# A minibinder against a YgiT-type zinc finger protein

An arginine stands in a loop just beyond a strand of the target, a bacterial YgiT-type zinc finger protein. Beside that strand, a helical surface mixes basic and hydrophobic side chains. All structures here are computed, and each effect on binding is a model's judgment of the interface, never a measurement.

Target sequence: MPKKTKSSKPAACGSCGGTDLVRRITTYPVMLTGDLEGRQIDVGRVALHQCRACGHMMPTPAGQAKVDRLVERGIELFRDLGGPRPPAGA

Starting binder, 78 residues: SSYEYVYEEVDASDLKYDYAIVEVDEDGDYIIIPITAEEAKKLKLPPVKDSDVILEPGKPYIIAKGGKFRAPKKRKLP

Here is the predicted structure of the unmutated complex.
Amino acid sequence: MPKKTKSSKPAACGSCGGTDLVRRITTYPVMLTGDLEGRQIDVGRVALHQCRACGHMMPTPAGQAKVDRLVERGIELFRDLGGPRPPAGA
Amino acid sequence: SSYEYVYEEVDASDLKYDYAIVEVDEDGDYIIIPITAEEAKKLKLPPVKDSDVILEPGKPYIIAKGGKFRAPKKRKLP
Repeated sequence: MPKKTKSSKPAACGSCGGTDLVRRITTYPVMLTGDLEGRQIDVGRVALHQCRACGHMMPTPAGQAKVDRLVERGIELFRDLGGPRPPAGA
Repeated sequence: SSYEYVYEEVDASDLKYDYAIVEVDEDGDYIIIPITAEEAKKLKLPPVKDSDVILEPGKPYIIAKGGKFRAPKKRKLP
């Protein structure tokens, strides 16, 4: 039974099931929904694994925490700069 | 130990839009928010005029497609 070392690497791509995953630090695009549907926030310098077969990106736990924090900041910017708002009377 | 900043260019050439809002933080993390030319004209944000300008952390800027900005990268001092 092989000894499993500690790793944050997923066993397979969550999109295609491929196992050829590469660790990268790169830009991670986030598509917004709800009130900001159609808007995009690109988060720079995110630690992730990328599937070489299909290109799917899976942030590490630390990378996901960065994404969550910076997406929240991007949403604040949209709010402060007069981005899309709920309809009048909501 | 202490740190110094080495500034790296970040290239906005992959934008699907003509402009974007960019913001860096004190740790060198950043976001890029694609916007339209119409939105860029309405927003009264400072433009990124020159690649050797260091962006003020926590302050949003507008960058044009193909433009560059500098994001800090910490380097540990001896």

That arginine is Arg45. In the starting model, the binder's third strand pairs with the target backbone at Asp42 and Gly44, while binder Ile31 and Ile33 lie between the target's strand and helical surface. Every swap is made in the binder, and each mutant is built from and compared with the current lead, initially the starting design.

## Mutant 1

Changing isoleucine 21 to tryptophan and isoleucine 31 to methionine leaves the ranking about level. Trp21, on the second strand, reaches target Leu77, which binder Pro60 no longer covers. Met31 keeps target Ile41 and Arg73 but trades Val43 and Leu70 for Gly74. Gains and losses in packing may cancel.

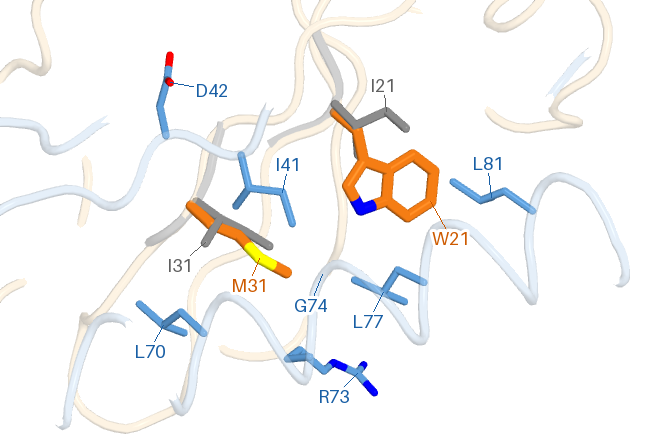
Isoleucine 31 to methionine and isoleucine 21 to tryptophan near target Ile41, Arg73 and Leu77, with old side chains gray, new ones orange and target residues blue. Each close-up shows one of several predicted models, with close polar atoms joined by dashes; a bond that most other predictions lack is treated as absent in the text.

## Mutant 2

With glutamate 8 to alanine, isoleucine 31 to alanine, isoleucine 33 to valine and proline 60 to tyrosine, the rank scarcely moves. The salt bridge from position 8 to target Arg45 disappears, Ala31 only grazes the target, and Val33 retains Ile41 alone. Tyr60 rests on target Leu77 as proline did. The contacts do not explain why these losses cost so little.

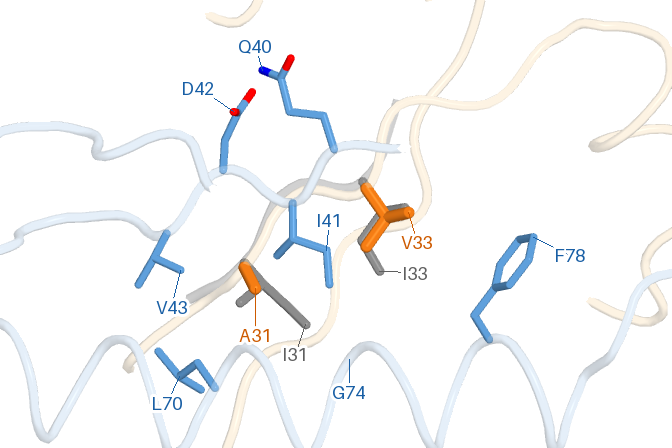
Isoleucine 31 to alanine and isoleucine 33 to valine, with target Ile41, Val43, Leu70 and Phe78.

## Mutant 3

Isoleucine 31 to leucine, isoleucine 32 to leucine, glutamate 39 to phenylalanine and lysine 73 to arginine together make no clear difference. Leu32 preserves the backbone pairing, while Leu31 keeps only target Leu70 and Arg73. Phe39, in the binder's helix, gives up a salt bridge to target Arg39 but settles against Gly82, Gly83 and Pro84, perhaps compensating. The binder's new Arg73 brings positive charge near target Arg45.

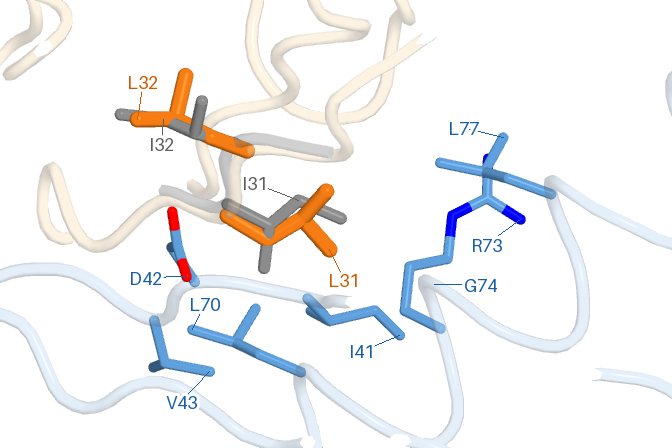
Isoleucines 31 and 32 to leucine, with target Ile41, Asp42, Leu70 and Arg73.

## Mutant 4

Swapping glycine 28 to glutamine, aspartate 29 to leucine, isoleucine 32 to histidine and proline 72 to tryptophan ranks far lower. Leu29 still packs but cannot reproduce aspartate's salt bridges to target Lys66 and Arg69. Trp72 loses proline's backbone hydrogen bond to target Arg45. Gln28 and His32 keep their backbone bonds, though replacing glycine may strain the chain. No swap can be singled out.

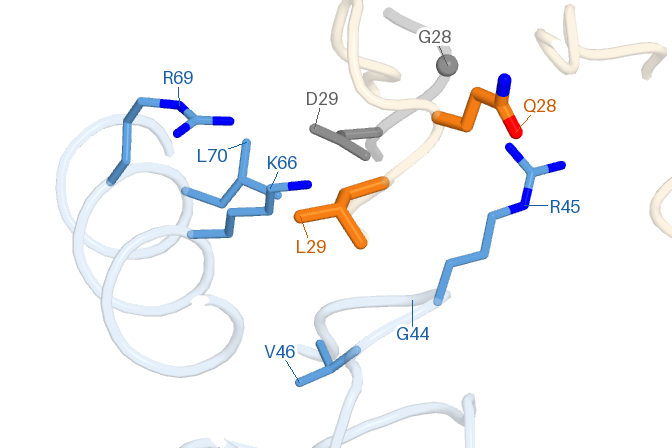
Aspartate 29 to leucine and glycine 28 to glutamine, with target Arg45, Lys66 and Arg69.

## Mutant 5

Aspartate 29 to asparagine and alanine 71 to valine make binding more likely, by the model. Asn29 replaces the salt bridges with a hydrogen bond to target Lys66, suggesting that a neutral polar group suffices. On the fifth strand, Val71 packs against target Arg45, where alanine made a backbone hydrogen bond; arginine's long stem can accept such nonpolar contact. Both swaps enter the current lead.

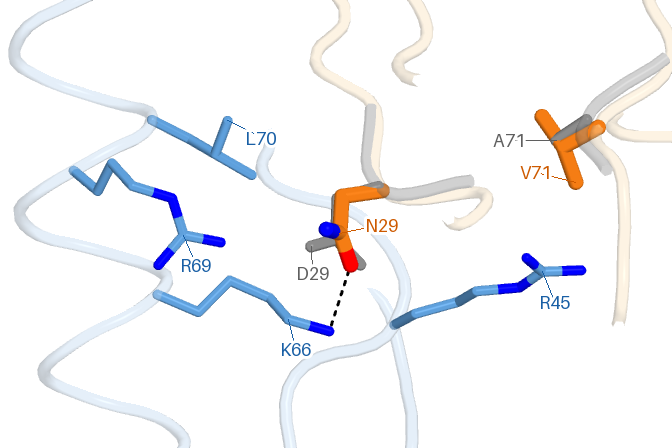
Aspartate 29 to asparagine and alanine 71 to valine, with target Arg45, Lys66 and Arg69.

## Mutant 6

The pairing of glutamate 23 to aspartate with leucine 45 to aspartate ranks lower. The shorter Asp23 still forms a salt bridge with target Arg73. In a binder loop, Asp45 abandons target Leu81, and binder Ile31, Leu33's predecessor Ile33, and Val71 each lose some packing. Putting charge beside a hydrophobic surface is a plausible cause.

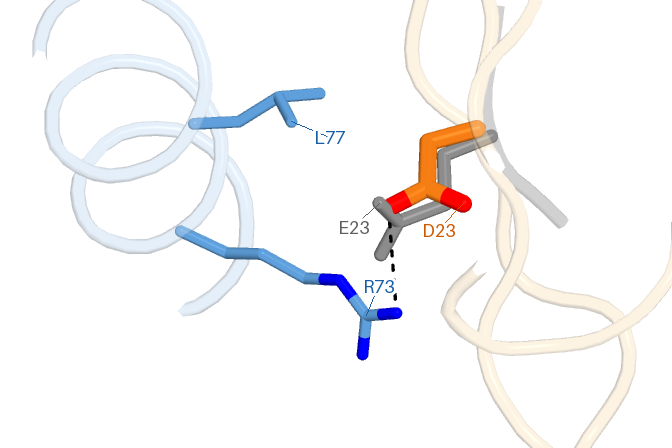
Glutamate 23 to aspartate, with target Arg73 and Leu77.

## Mutant 7

Changing glutamate 39 to glutamine and proline 60 to valine makes the design less likely to bind, by the model. Gln39 loses the salt bridge to target Arg39 and, unlike phenylalanine earlier, finds no substitute contact. Val60 merely brushes target Leu77, on which proline rested. Either loss could matter.

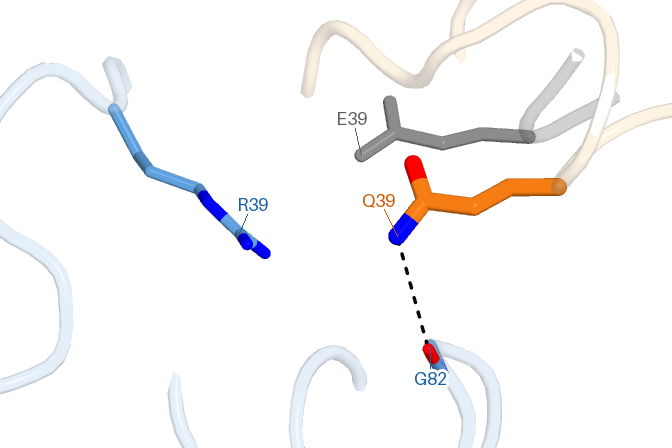
Glutamate 39 to glutamine, with target Arg39 and Gly82.

## Mutant 8

Lysine 16 to arginine and leucine 45 to phenylalanine leave the ranking essentially unchanged. Arg16, in a loop, donates a hydrogen bond to target Gln40 as lysine did. Phe45 leaves target Leu81 and only skims Leu77, so the original leucine contact appears dispensable.

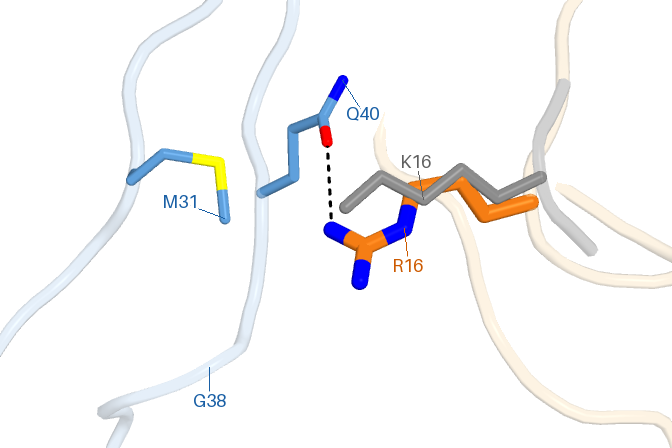
Lysine 16 to arginine, with target Met31, Gly38 and Gln40.

## Mutant 9

Combining isoleucine 21 to valine, glutamate 23 to lysine, isoleucine 33 to tyrosine and glutamate 39 to valine ranks far lower. The model cannot place this binder reliably, so only the old contacts offer clues. Lys23 reverses a charge that faced target Arg73, Val39 cannot form a salt bridge with target Arg39, and Tyr33 may crowd the space between target Ile41 and Phe78.

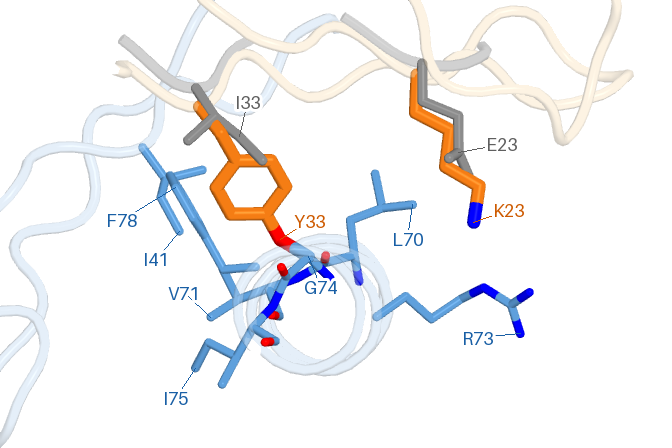
Isoleucine 33 to tyrosine and glutamate 23 to lysine, with target Ile41, Arg73 and Phe78.

## Mutant 10

After lysine 16 to threonine and leucine 43 to valine, the design holds about the same rank. Thr16 drops the hydrogen bond to target Gln40, which therefore seems to contribute little. The smaller Val43, in the binder's helix, still reaches target Leu81.

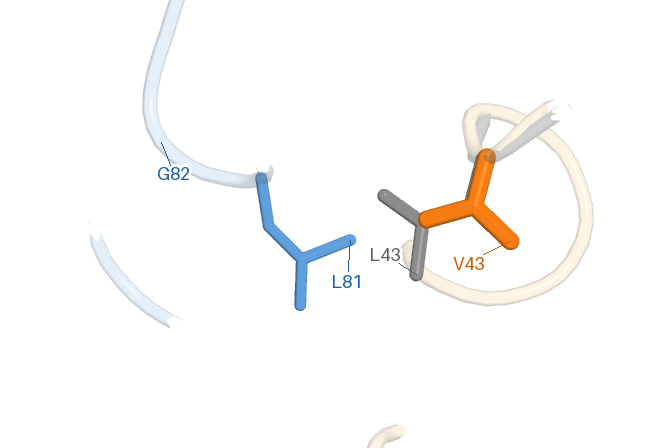
Leucine 43 to valine, with target Leu81 and Gly82.

## Mutant 11

Isoleucine 21 to leucine, glycine 28 to alanine, tyrosine 30 to arginine and isoleucine 31 to leucine make binding much less likely, by the model. Arg30 keeps its backbone pairing but sets a positive charge beside target Arg45, which loses its contacts with binder positions 8, 28 and 71. Leu21 meets target Leu81, and Leu31 shifts toward Gly74. Leu31 was tolerated before, so disruption around Arg45 is the likelier explanation.

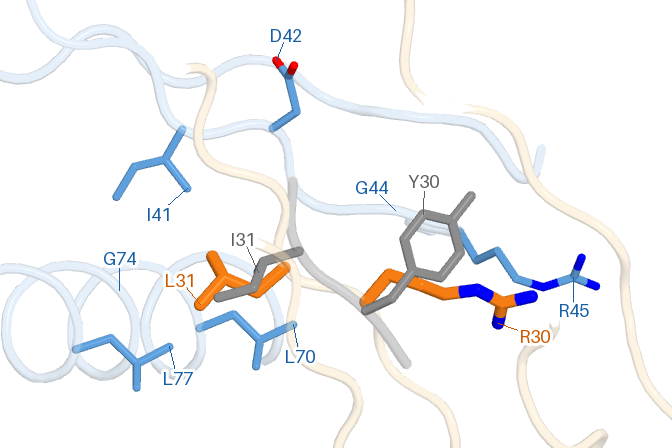
Isoleucine 31 to leucine and tyrosine 30 to arginine, with target Ile41, Gly44, Arg45 and Leu70.

## Mutant 12

The mutant carrying isoleucine 21 to tryptophan, asparagine 29 to aspartate, tyrosine 30 to lysine and isoleucine 31 to arginine ranks far lower. No dependable binding geometry emerges. Trp21 and Asp29 have both appeared in well-placed designs, which points toward the new positive charges: Lys30 would neighbor target Arg45, and Arg31 would enter a hydrophobic patch bordered by target Arg73.

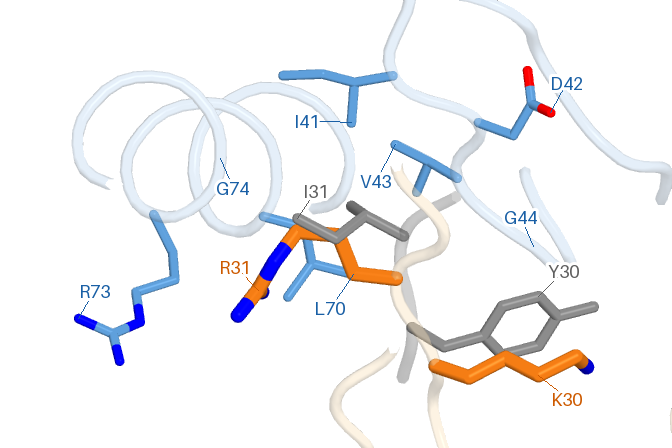
Isoleucine 31 to arginine and tyrosine 30 to lysine, with target Ile41, Val43, Gly44 and Arg73.

## Mutant 13

With tyrosine 5 to tryptophan, isoleucine 33 to leucine, leucine 43 to alanine and aspartate 52 to asparagine, the design ranks higher. Leu33 meets the same target residues as isoleucine: Ile41, Gly74, Leu77 and Phe78. Ala43 largely withdraws from target Leu81, while binder Ile21 and Glu39 now pack there. Positions 5 and 52 make no lasting target contact. Repacking may help, but the contacts identify no single cause. All four swaps join the current lead.

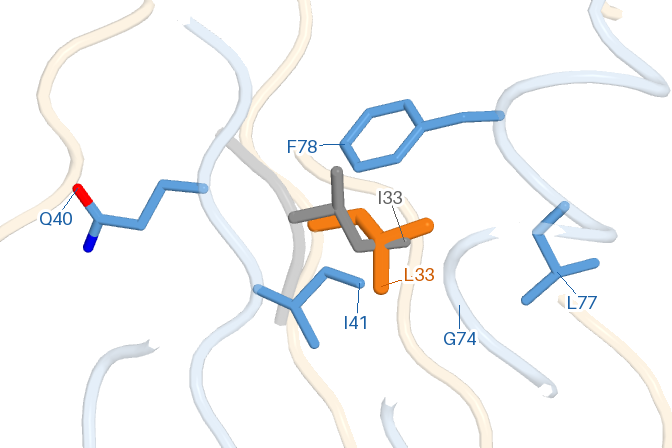
Isoleucine 33 to leucine, with target Ile41, Gly74, Leu77 and Phe78.

## Mutant 14

Swapping lysine 16 to tryptophan, isoleucine 31 to arginine, isoleucine 32 to lysine and glutamate 39 to valine sends the rank far lower. The model finds no convincing placement. As in mutant 12, Arg31 would put charge among target Ile41, Val43 and Leu70. Val39 also removes the partner of target Arg39, so the cause may be shared.

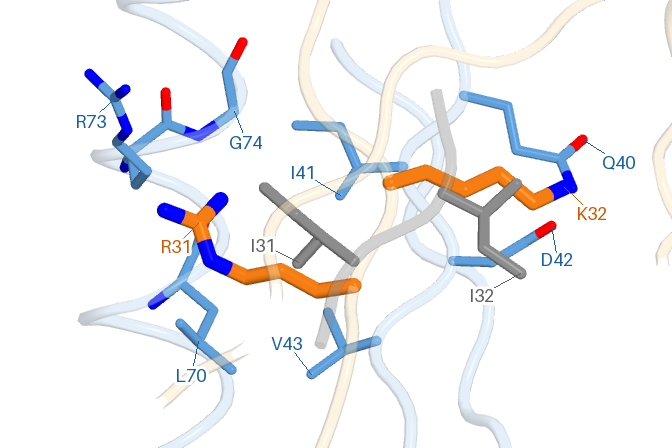
Isoleucine 31 to arginine and isoleucine 32 to lysine, laid onto the earlier design's pose beside target Ile41, Asp42, Val43 and Leu70.

## Mutant 15

Glutamate 8 to aspartate, lysine 16 to aspartate, isoleucine 21 to threonine and glutamate 39 to arginine leave the design far less likely to bind, by the model. Asp8 retains the salt bridge to target Arg45, and position 16 had little contact to lose. Thr21 loosens the packing on target Leu81. Probably more costly, binder Arg39 now faces target Arg39, turning attraction into repulsion.

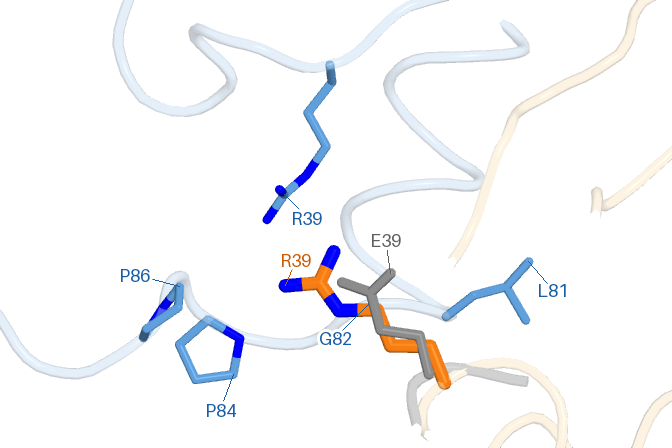
Glutamate 39 to arginine, with target Arg39 and Leu81.

## Mutant 16

Lysine 16 to tyrosine, asparagine 29 to glutamate, tyrosine 30 to phenylalanine and valine 71 to threonine rank lower together. Tyr16 remains marginal, and Phe30 preserves tyrosine's contacts. Glu29 forms a salt bridge with target Lys66, while Thr71 exchanges packing on target Arg45 for a hydrogen bond. This echoes mutant 5 in reverse, hinting that neutral 29, nonpolar 71 or both suit the site better.

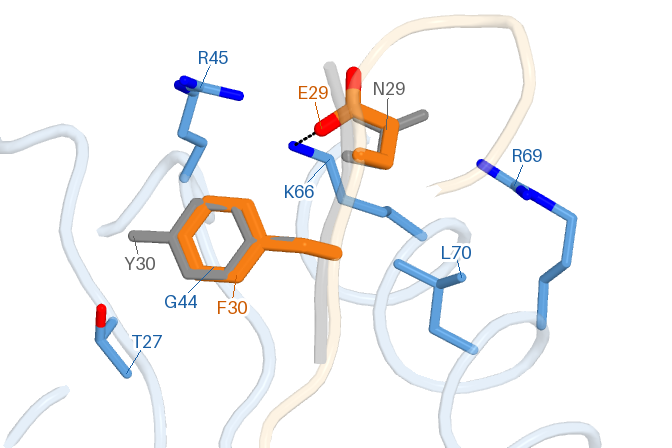
Tyrosine 30 to phenylalanine and asparagine 29 to glutamate, with target Gly44, Arg45 and Lys66.

## What the target asks of a binder

Mutant 13, which includes the swaps of mutant 5, is the best design. It ranks far higher than the start, and its interface is predicted with confidence.

Final sequence: SSYEWVYEEVDASDLKYDYAIVEVDEDGNYIILPITAEEAKKAKLPPVKDSNVILEPGKPYIIAKGGKFRVPKKRKLP

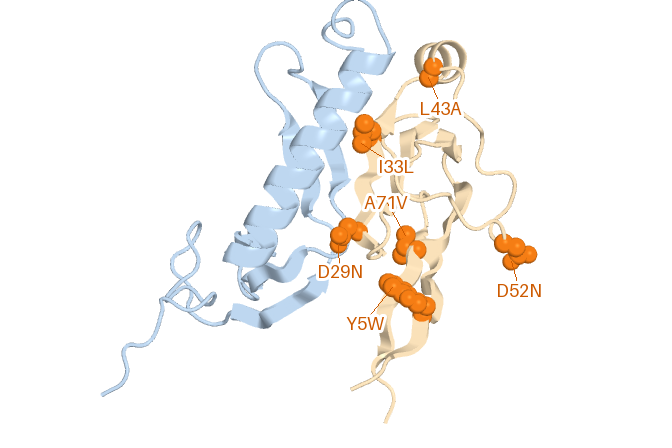
The whole final complex, with the target pale blue, the binder pale orange and side chains that differ from the start as orange spheres.

The predictions favor a binder strand paired through positions 30 and 32 with target Gly44 and Asp42. Beside it, they favor nonpolar side chains at 31 and 33, ideally isoleucine and leucine among those tried, although smaller ones can be tolerated. Binder Ile21 and Pro60 extend this cover to target Leu81 and Leu77.

Around target Arg45, the preferred arrangement is binder Gly28, Tyr30, Val71 and Pro72, with Glu8 supplying a salt bridge that seems optional. Binder Asn29 suits target Lys66, while glutamates at 23 and 39 complement target Arg73 and Arg39; phenylalanine is also tolerated at 39.

The predictions disfavor positive charge at binder positions 23, 30, 31 and 39, all near target arginines, and caution against replacing Gly28 or making position 45 acidic. Because every mutant combines swaps, these preferences remain inferences.